# Editing a nanobody against a DUF1488 protein

The surface covered by this nanobody was a patch of beta strands and neighbouring loops on a DUF1488 domain-containing protein from Alphaproteobacteria. It offered a mixture of aromatic rings, charged side chains and exposed backbone.

Target sequence: MIDFPNHSRSYDQTRRAVRFWGHDSAIEASFFIDEGALMRIQPGVHATESGLLNAFDCNRDLICATAARKYVRGSRGSYDLLAGDF

Starting nanobody, numbered sequentially along the chain rather than by an antibody scheme: QVQLVETGGGLVQPGGSLRLSCTASGFTFSKSRMHWVRQAPGKGLEWLSGIFPDGNDAFYADSVKGRFTISRDNAKNTLYLQMNSLQPDDTAVYFCAKSNDSYYENGFAYWGQGTQVTVSS

Structure prediction before any mutation:
Amino acid sequence: MIDFPNHSRSYDQTRRAVRFWGHDSAIEASFFIDEGALMRIQPGVHATESGLLNAFDCNRDLICATAARKYVRGSRGSYDLLAGDF
Amino acid sequence: QVQLVETGGGLVQPGGSLRLSCTASGFTFSKSRMHWVRQAPGKGLEWLSGIFPDGNDAFYADSVKGRFTISRDNAKNTLYLQMNSLQPDDTAVYFCAKSNDSYYENGFAYWGQGTQVTVSS
Repeated sequence: MIDFPNHSRSYDQTRRAVRFWGHDSAIEASFFIDEGALMRIQPGVHATESGLLNAFDCNRDLICATAARKYVRGSRGSYDLLAGDF
Repeated sequence: QVQLVETGGGLVQPGGSLRLSCTASGFTFSKSRMHWVRQAPGKGLEWLSGIFPDGNDAFYADSVKGRFTISRDNAKNTLYLQMNSLQPDDTAVYFCAKSNDSYYENGFAYWGQGTQVTVSS
């Protein structure tokens, strides 16, 4: 269904979140995981760009699996992963 | 006006190689994530590969990883796809596409007309 072949991610300072991308056939979907969710996944992570990116990289499989469960084809422009999703 | 024009398709034997080009105009190519997508006969669209604006980060679908290489020349506003070890299942129309830059929109913003690749003995 949706897959995550793009292993890149970026920090969004305004949203205080890590952005990443999934692909559902030819559809590129954007996902954001906020700092609250990353802190829940990895307690003690520093709420800095480098700390949050590292927490994302260390937990990518869990985060992508959660994103896949939340994804609904054709219903949204982008998706937010929050602490309540973990 | 945004325009993407693919060239370089053709007939090739199994195991062969082909290099596709996509010439872009009407937008700032050097600031855009770019992609290759294909559509095999009677099938849906399949995303193949993407590349970030500076050309340093590229990513691939599992079906083409190791055989295809995406690249770009920002000075020539051109996207490339080097296709090696081609098999009959790679027969398709190949499109280049530009990512959407919006935080709130998904999908590709613009598409080319496509170029036909046929892998047959």

At the outset, the binder's CDR1 loop met target strand residues W21 and E28, while CDR2 lay against the target's P5, N6, S8 and W21. CDR3 stretched from target A26 across to F32 and S78, and the framework rested on target P5, H23 and A26.

Every structure here, and every gain or loss in binding, was estimated by computation rather than measured. Each mutant carried one edit to the working design, meaning the best design up to that point, and was compared with it.

## Around the target's E28

The edit G107E, in CDR3, was predicted to impair binding. The binder's glycine had formed a backbone-to-backbone hydrogen bond with target E28, and with glutamate in its place the nanobody could not be positioned reliably. A larger, acidic residue may have been hard to accommodate so near E28.

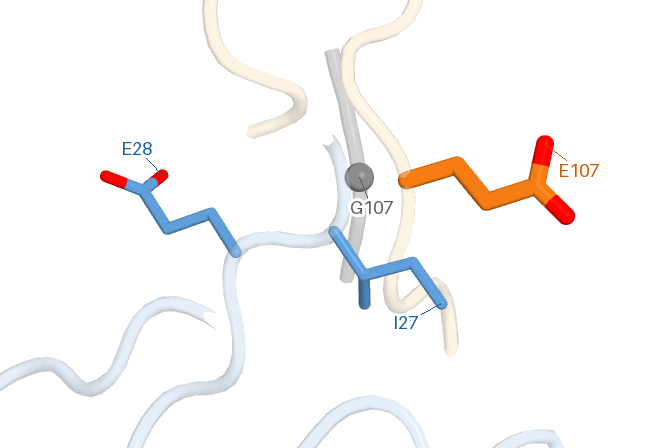
The G107E edit beside target I27 and E28, with the old side chain in gray, the new one in orange and target residues in blue. Each close-up shows one of several predicted models, with close polar atoms joined by dashes; some don't hold up in repeat predictions, and the text doesn't count them.

For R33F, in CDR1, the predicted effect was negative. Arginine had lain against target W21 and formed a salt bridge with E28. Phenylalanine could not supply that charge pairing, which may be why the mutant had no dependable binding orientation.

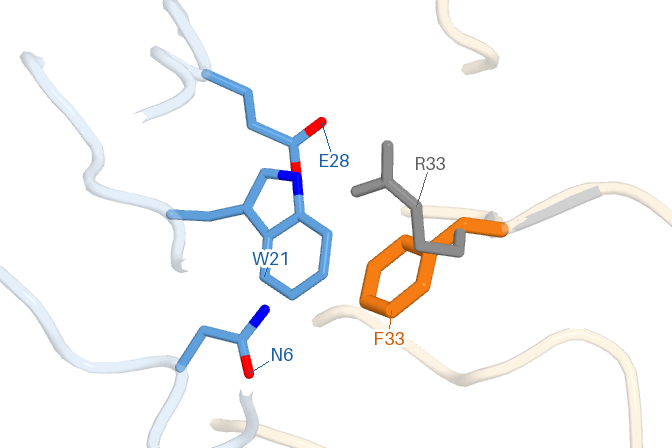
R33F laid onto the earlier design's pose, with target N6, W21 and E28.

With F108N, in CDR3, predicted binding was reduced. The phenylalanine ring had rested on target A26 and E28, whereas the asparagine mutant's placement was uncertain. A small polar amide was probably a poor substitute for that nonpolar surface, and the starting sequence remained the working design.

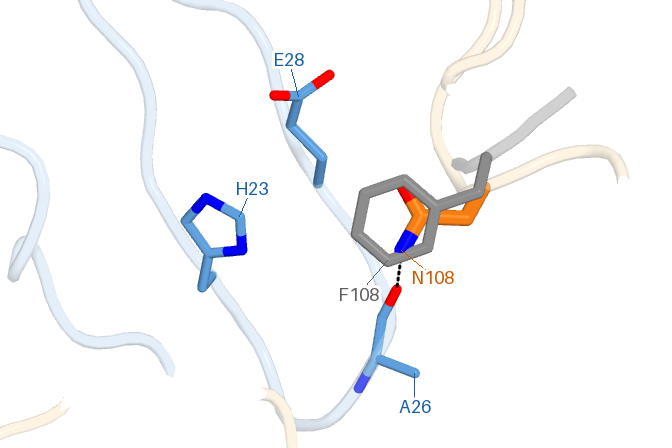
F108N with target H23, A26 and E28.

## CDR2 and the target's N-terminal loop

F52N had a large positive predicted effect and entered the working design. Phenylalanine had pressed against target S8 and W21, while asparagine hydrogen-bonded to N6 and S8, suggesting that this polar loop suited a compact polar partner.

Other contacts shifted too. The backbones of binder L45 and D101 gained hydrogen bonds to target S25 and R19, respectively, and binder N106 gained one to the backbone of target S75. Binder R33 also no longer sat close to the similarly charged target R19.

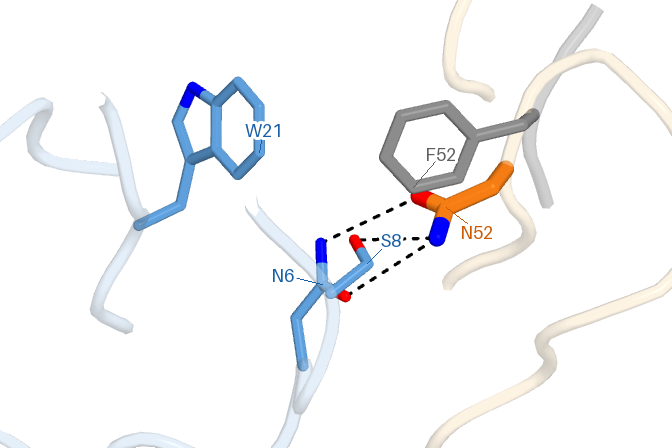
F52N with target N6, S8 and W21.

## CDR3 across the strands

Y103E reduced predicted binding. In the working design, the tyrosine lay against target R15, F32 and S78 and hydrogen-bonded to D80. Glutamate kept a backbone link to S78 and made a salt bridge with R15, but gave up the ring's packing and the D80 bond while sitting near the acidic target D12. Binder D101 also lost its backbone bond to target R19. The new charge pair apparently could not cover these costs.

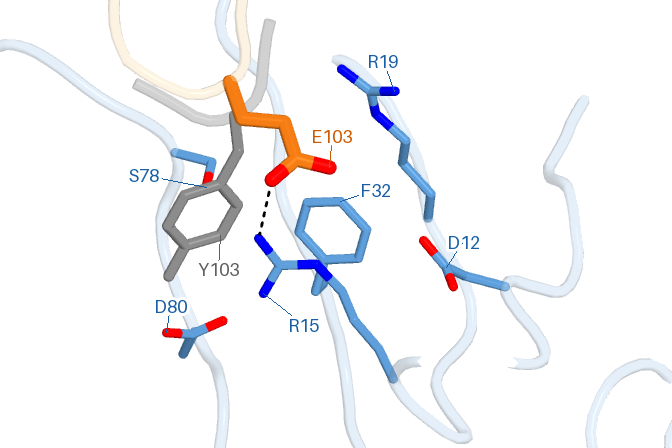
Y103E among target D12, R15, R19, F32, S78 and D80.

The predicted effect of G107Y was negative. Tyrosine made contact with target I27, but the backbone hydrogen bond to E28 disappeared, as did the bonds from binder D101 and Y103 to target R19 and D80. Together with the glutamate mutant, this suggested that the loop needed glycine's small size or flexibility to lie close to the strand.

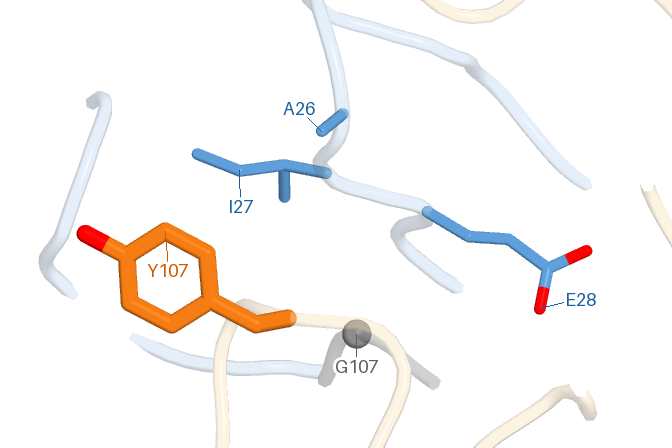
G107Y with target A26, I27 and E28.

Y103H was predicted to impair binding. Histidine still touched target F32 and kept a backbone bond with S78, but lost the contacts with R15 and D80. The bond from binder D101 to target R19 went as well. The smaller ring seemed unable to span the patch that tyrosine had covered.

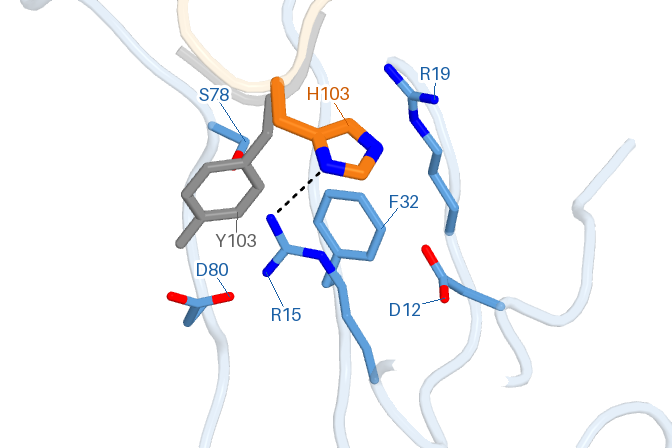
Y103H among target D12, R15, R19, F32, S78 and D80.

After S102N, predicted binding was reduced. Serine had only grazed target R19 and S78, and asparagine made no lasting contact, so direct interactions explained little. The cost may have come through loop shape: binder D101 lost its backbone bond to target R19, and binder Y103 lost its packing against S78 and its bond to D80.

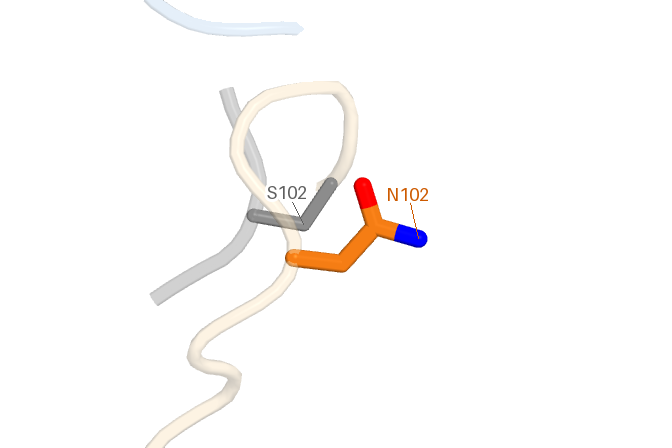
S102N, with no target residue near enough to be drawn.

## Packing on either side of the target's H23

F59L, in CDR2, had a strongly negative predicted effect. Phenylalanine had covered target P5, N6 and H23, and with leucine no trustworthy arrangement of the complex emerged. Hydrophobicity alone appeared insufficient, perhaps because a flat aromatic face fits better against proline and histidine rings.

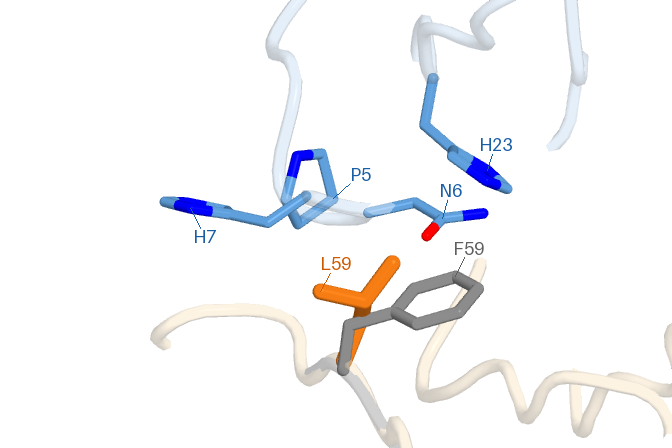
F59L laid onto the earlier design's pose, with target P5, N6, H7 and H23.

F108I improved predicted binding and joined F52N in the working design. Isoleucine kept the packing against target E28 but not A26. Elsewhere, binder D101 settled against target R19, while binder N106 lost contacts with target A29 and S75. Given the earlier result with asparagine, position 108 seemed to favor a nonpolar side chain, with a compact one perhaps letting CDR3 seat better.

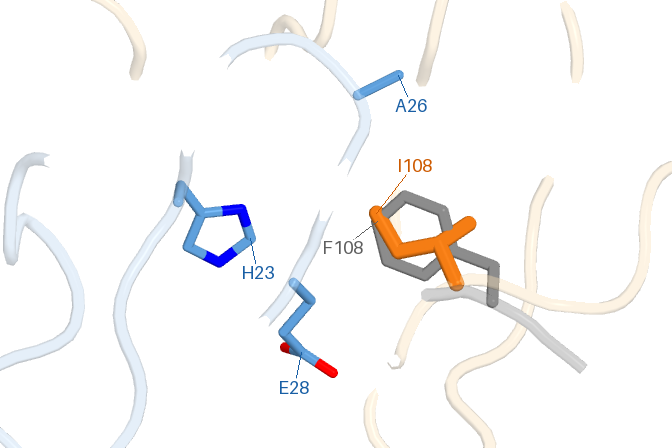
F108I with target H23, A26 and E28.

## Within the CDR2 loop

N56G was predicted to improve binding and was also carried forward. Neither residue made a persistent contact with the target, and binder N52 lost its hydrogen bond to target S8, so the contacts did not explain the gain. Glycine may have eased a turn in the loop.

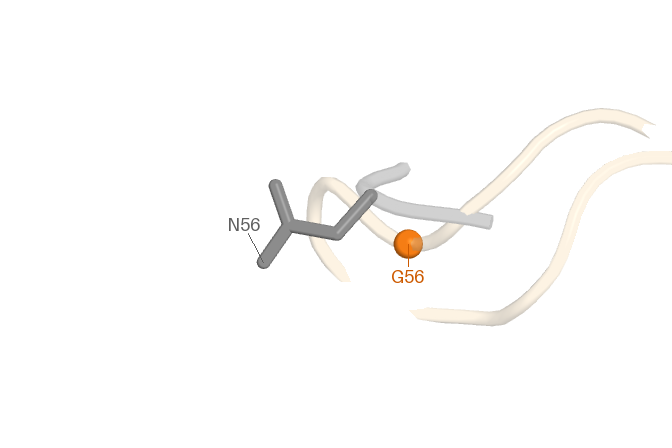
N56G, with no target residue close enough to show.

The reversal N52F greatly reduced predicted binding. The restored ring lay against target N6, S8 and W21 in place of asparagine's hydrogen bond to N6. Although binder D57 gained a bond to target S8, binder F59 lost contact with target P5, and binder D101 lost its packing and backbone bond with target R19. Binder R33 was again near R19's positive charge. Bulk at position 52 apparently disturbed the fit well beyond CDR2.

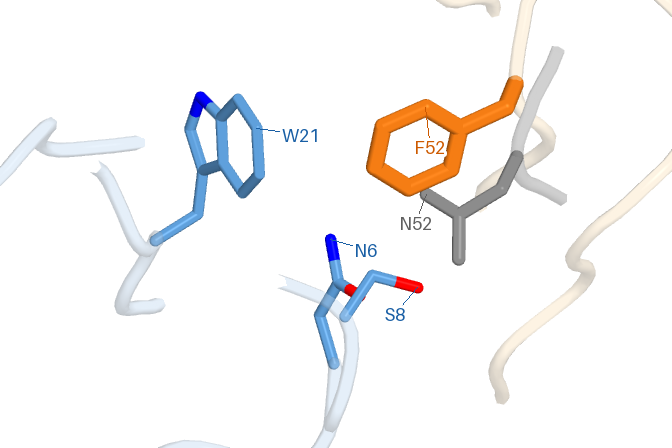
N52F with target N6, S8 and W21.

## The charged patch at target R15, R19 and E28

For Y103D, the predicted effect was negative. Aspartate formed a salt bridge with target R15, and binder D101 gained one with target R19, but tyrosine's packing and its hydrogen bonds to target S78 and D80 were gone. As with glutamate, charge pairing seemed worth less than the broad fit of the ring.

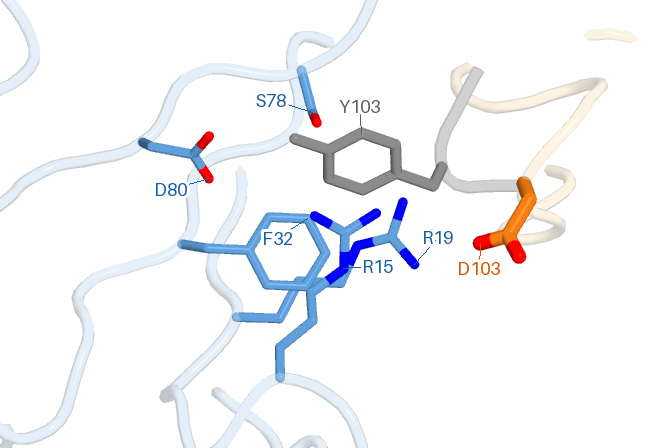
Y103D among target R15, R19, F32, S78 and D80.

S99G, in CDR3, was predicted to impair binding severely. Serine had hydrogen-bonded to target E28, which glycine hardly reached. Binder D101 and Y103 also lost packing against target R19 and S78, respectively, though new hydrogen bonds appeared to target S8 and D12. The serine hydroxyl probably both held E28 and helped steady the loop.

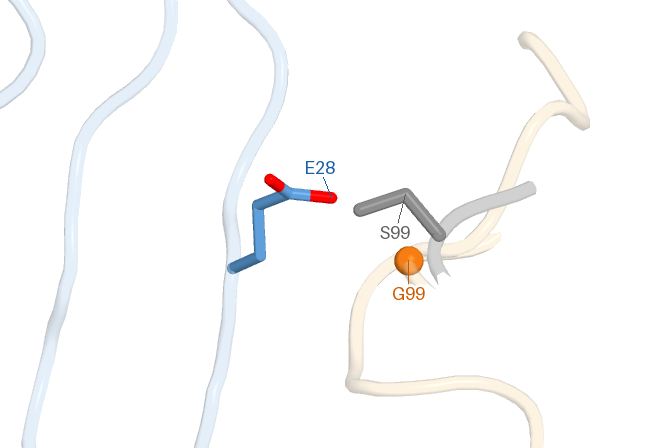
S99G beside target E28.

With R33H, predicted binding was sharply reduced. Arginine had contacted target W21 and paired with E28, whereas the histidine mutant could not be placed with any certainty. Histidine is shorter and usually uncharged, so this result, like that for phenylalanine, pointed to a need for arginine's reach and positive charge.

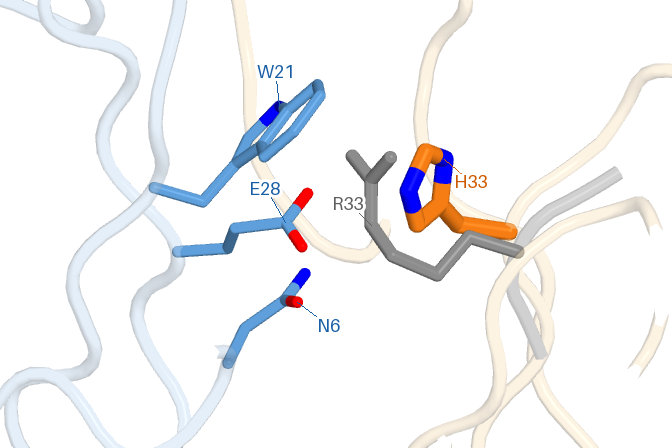
R33H laid onto the earlier design's pose, with target N6, W21 and E28.

D101Q had a large negative predicted effect. Despite lying near the acidic target E28, aspartate had hydrogen-bonded to target W21 and engaged R19 through packing and a backbone bond. Glutamine merely brushed R19, and binder Y103 lost its contact with target F32 and its backbone bonds to S78. The short aspartate may have organized this whole stretch of CDR3.

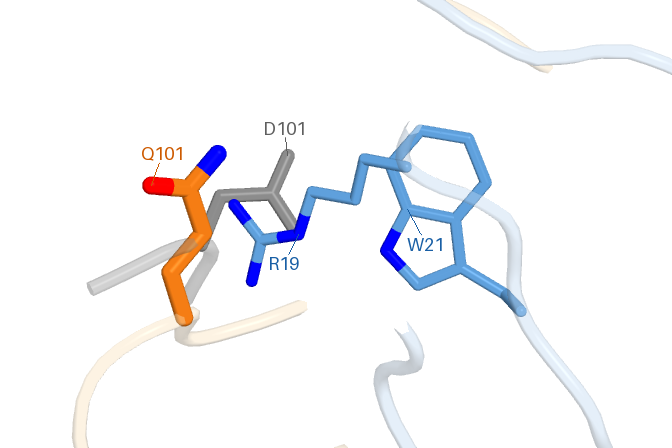
D101Q with target R19 and W21.

## The interface as a whole

The best design overall combined F52N, N56G and F108I. Its predicted binding was greatly improved over the start, and its interface was modelled with confidence.

Final nanobody: QVQLVETGGGLVQPGGSLRLSCTASGFTFSKSRMHWVRQAPGKGLEWLSGINPDGGDAFYADSVKGRFTISRDNAKNTLYLQMNSLQPDDTAVYFCAKSNDSYYENGIAYWGQGTQVTVSS

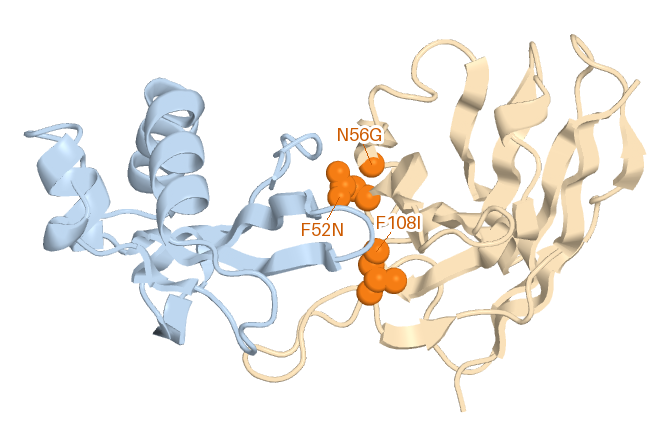
The final complex, with the target in pale blue, the binder in pale orange and the side chains changed from the start as orange spheres.

The predictions favored a binder that surrounded target E28 with complementary partners: a long positive side chain at R33, hydrogen-bonding groups at H35 and S99, and a compact hydrophobe at I108. Along CDR3, they favored glycine at 107, aspartate at 101 against target R19 and W21, and tyrosine at 103 spanning target R15, F32, S78 and D80. In CDR2, they preferred a small polar residue at 52, an aromatic ring at 59 and, for less clear reasons, glycine at 56. Binder L45, W47 and N106 also contacted the target but, like H35, were never edited.

The changes to avoid, by these predictions, were adding bulk at binder positions 52, 102 or 107, removing the polar partners of target E28, making 108 polar, swapping aspartate for glutamine at 101, and giving up the ring at 59 or the tyrosine at 103, even where a new salt bridge came in exchange.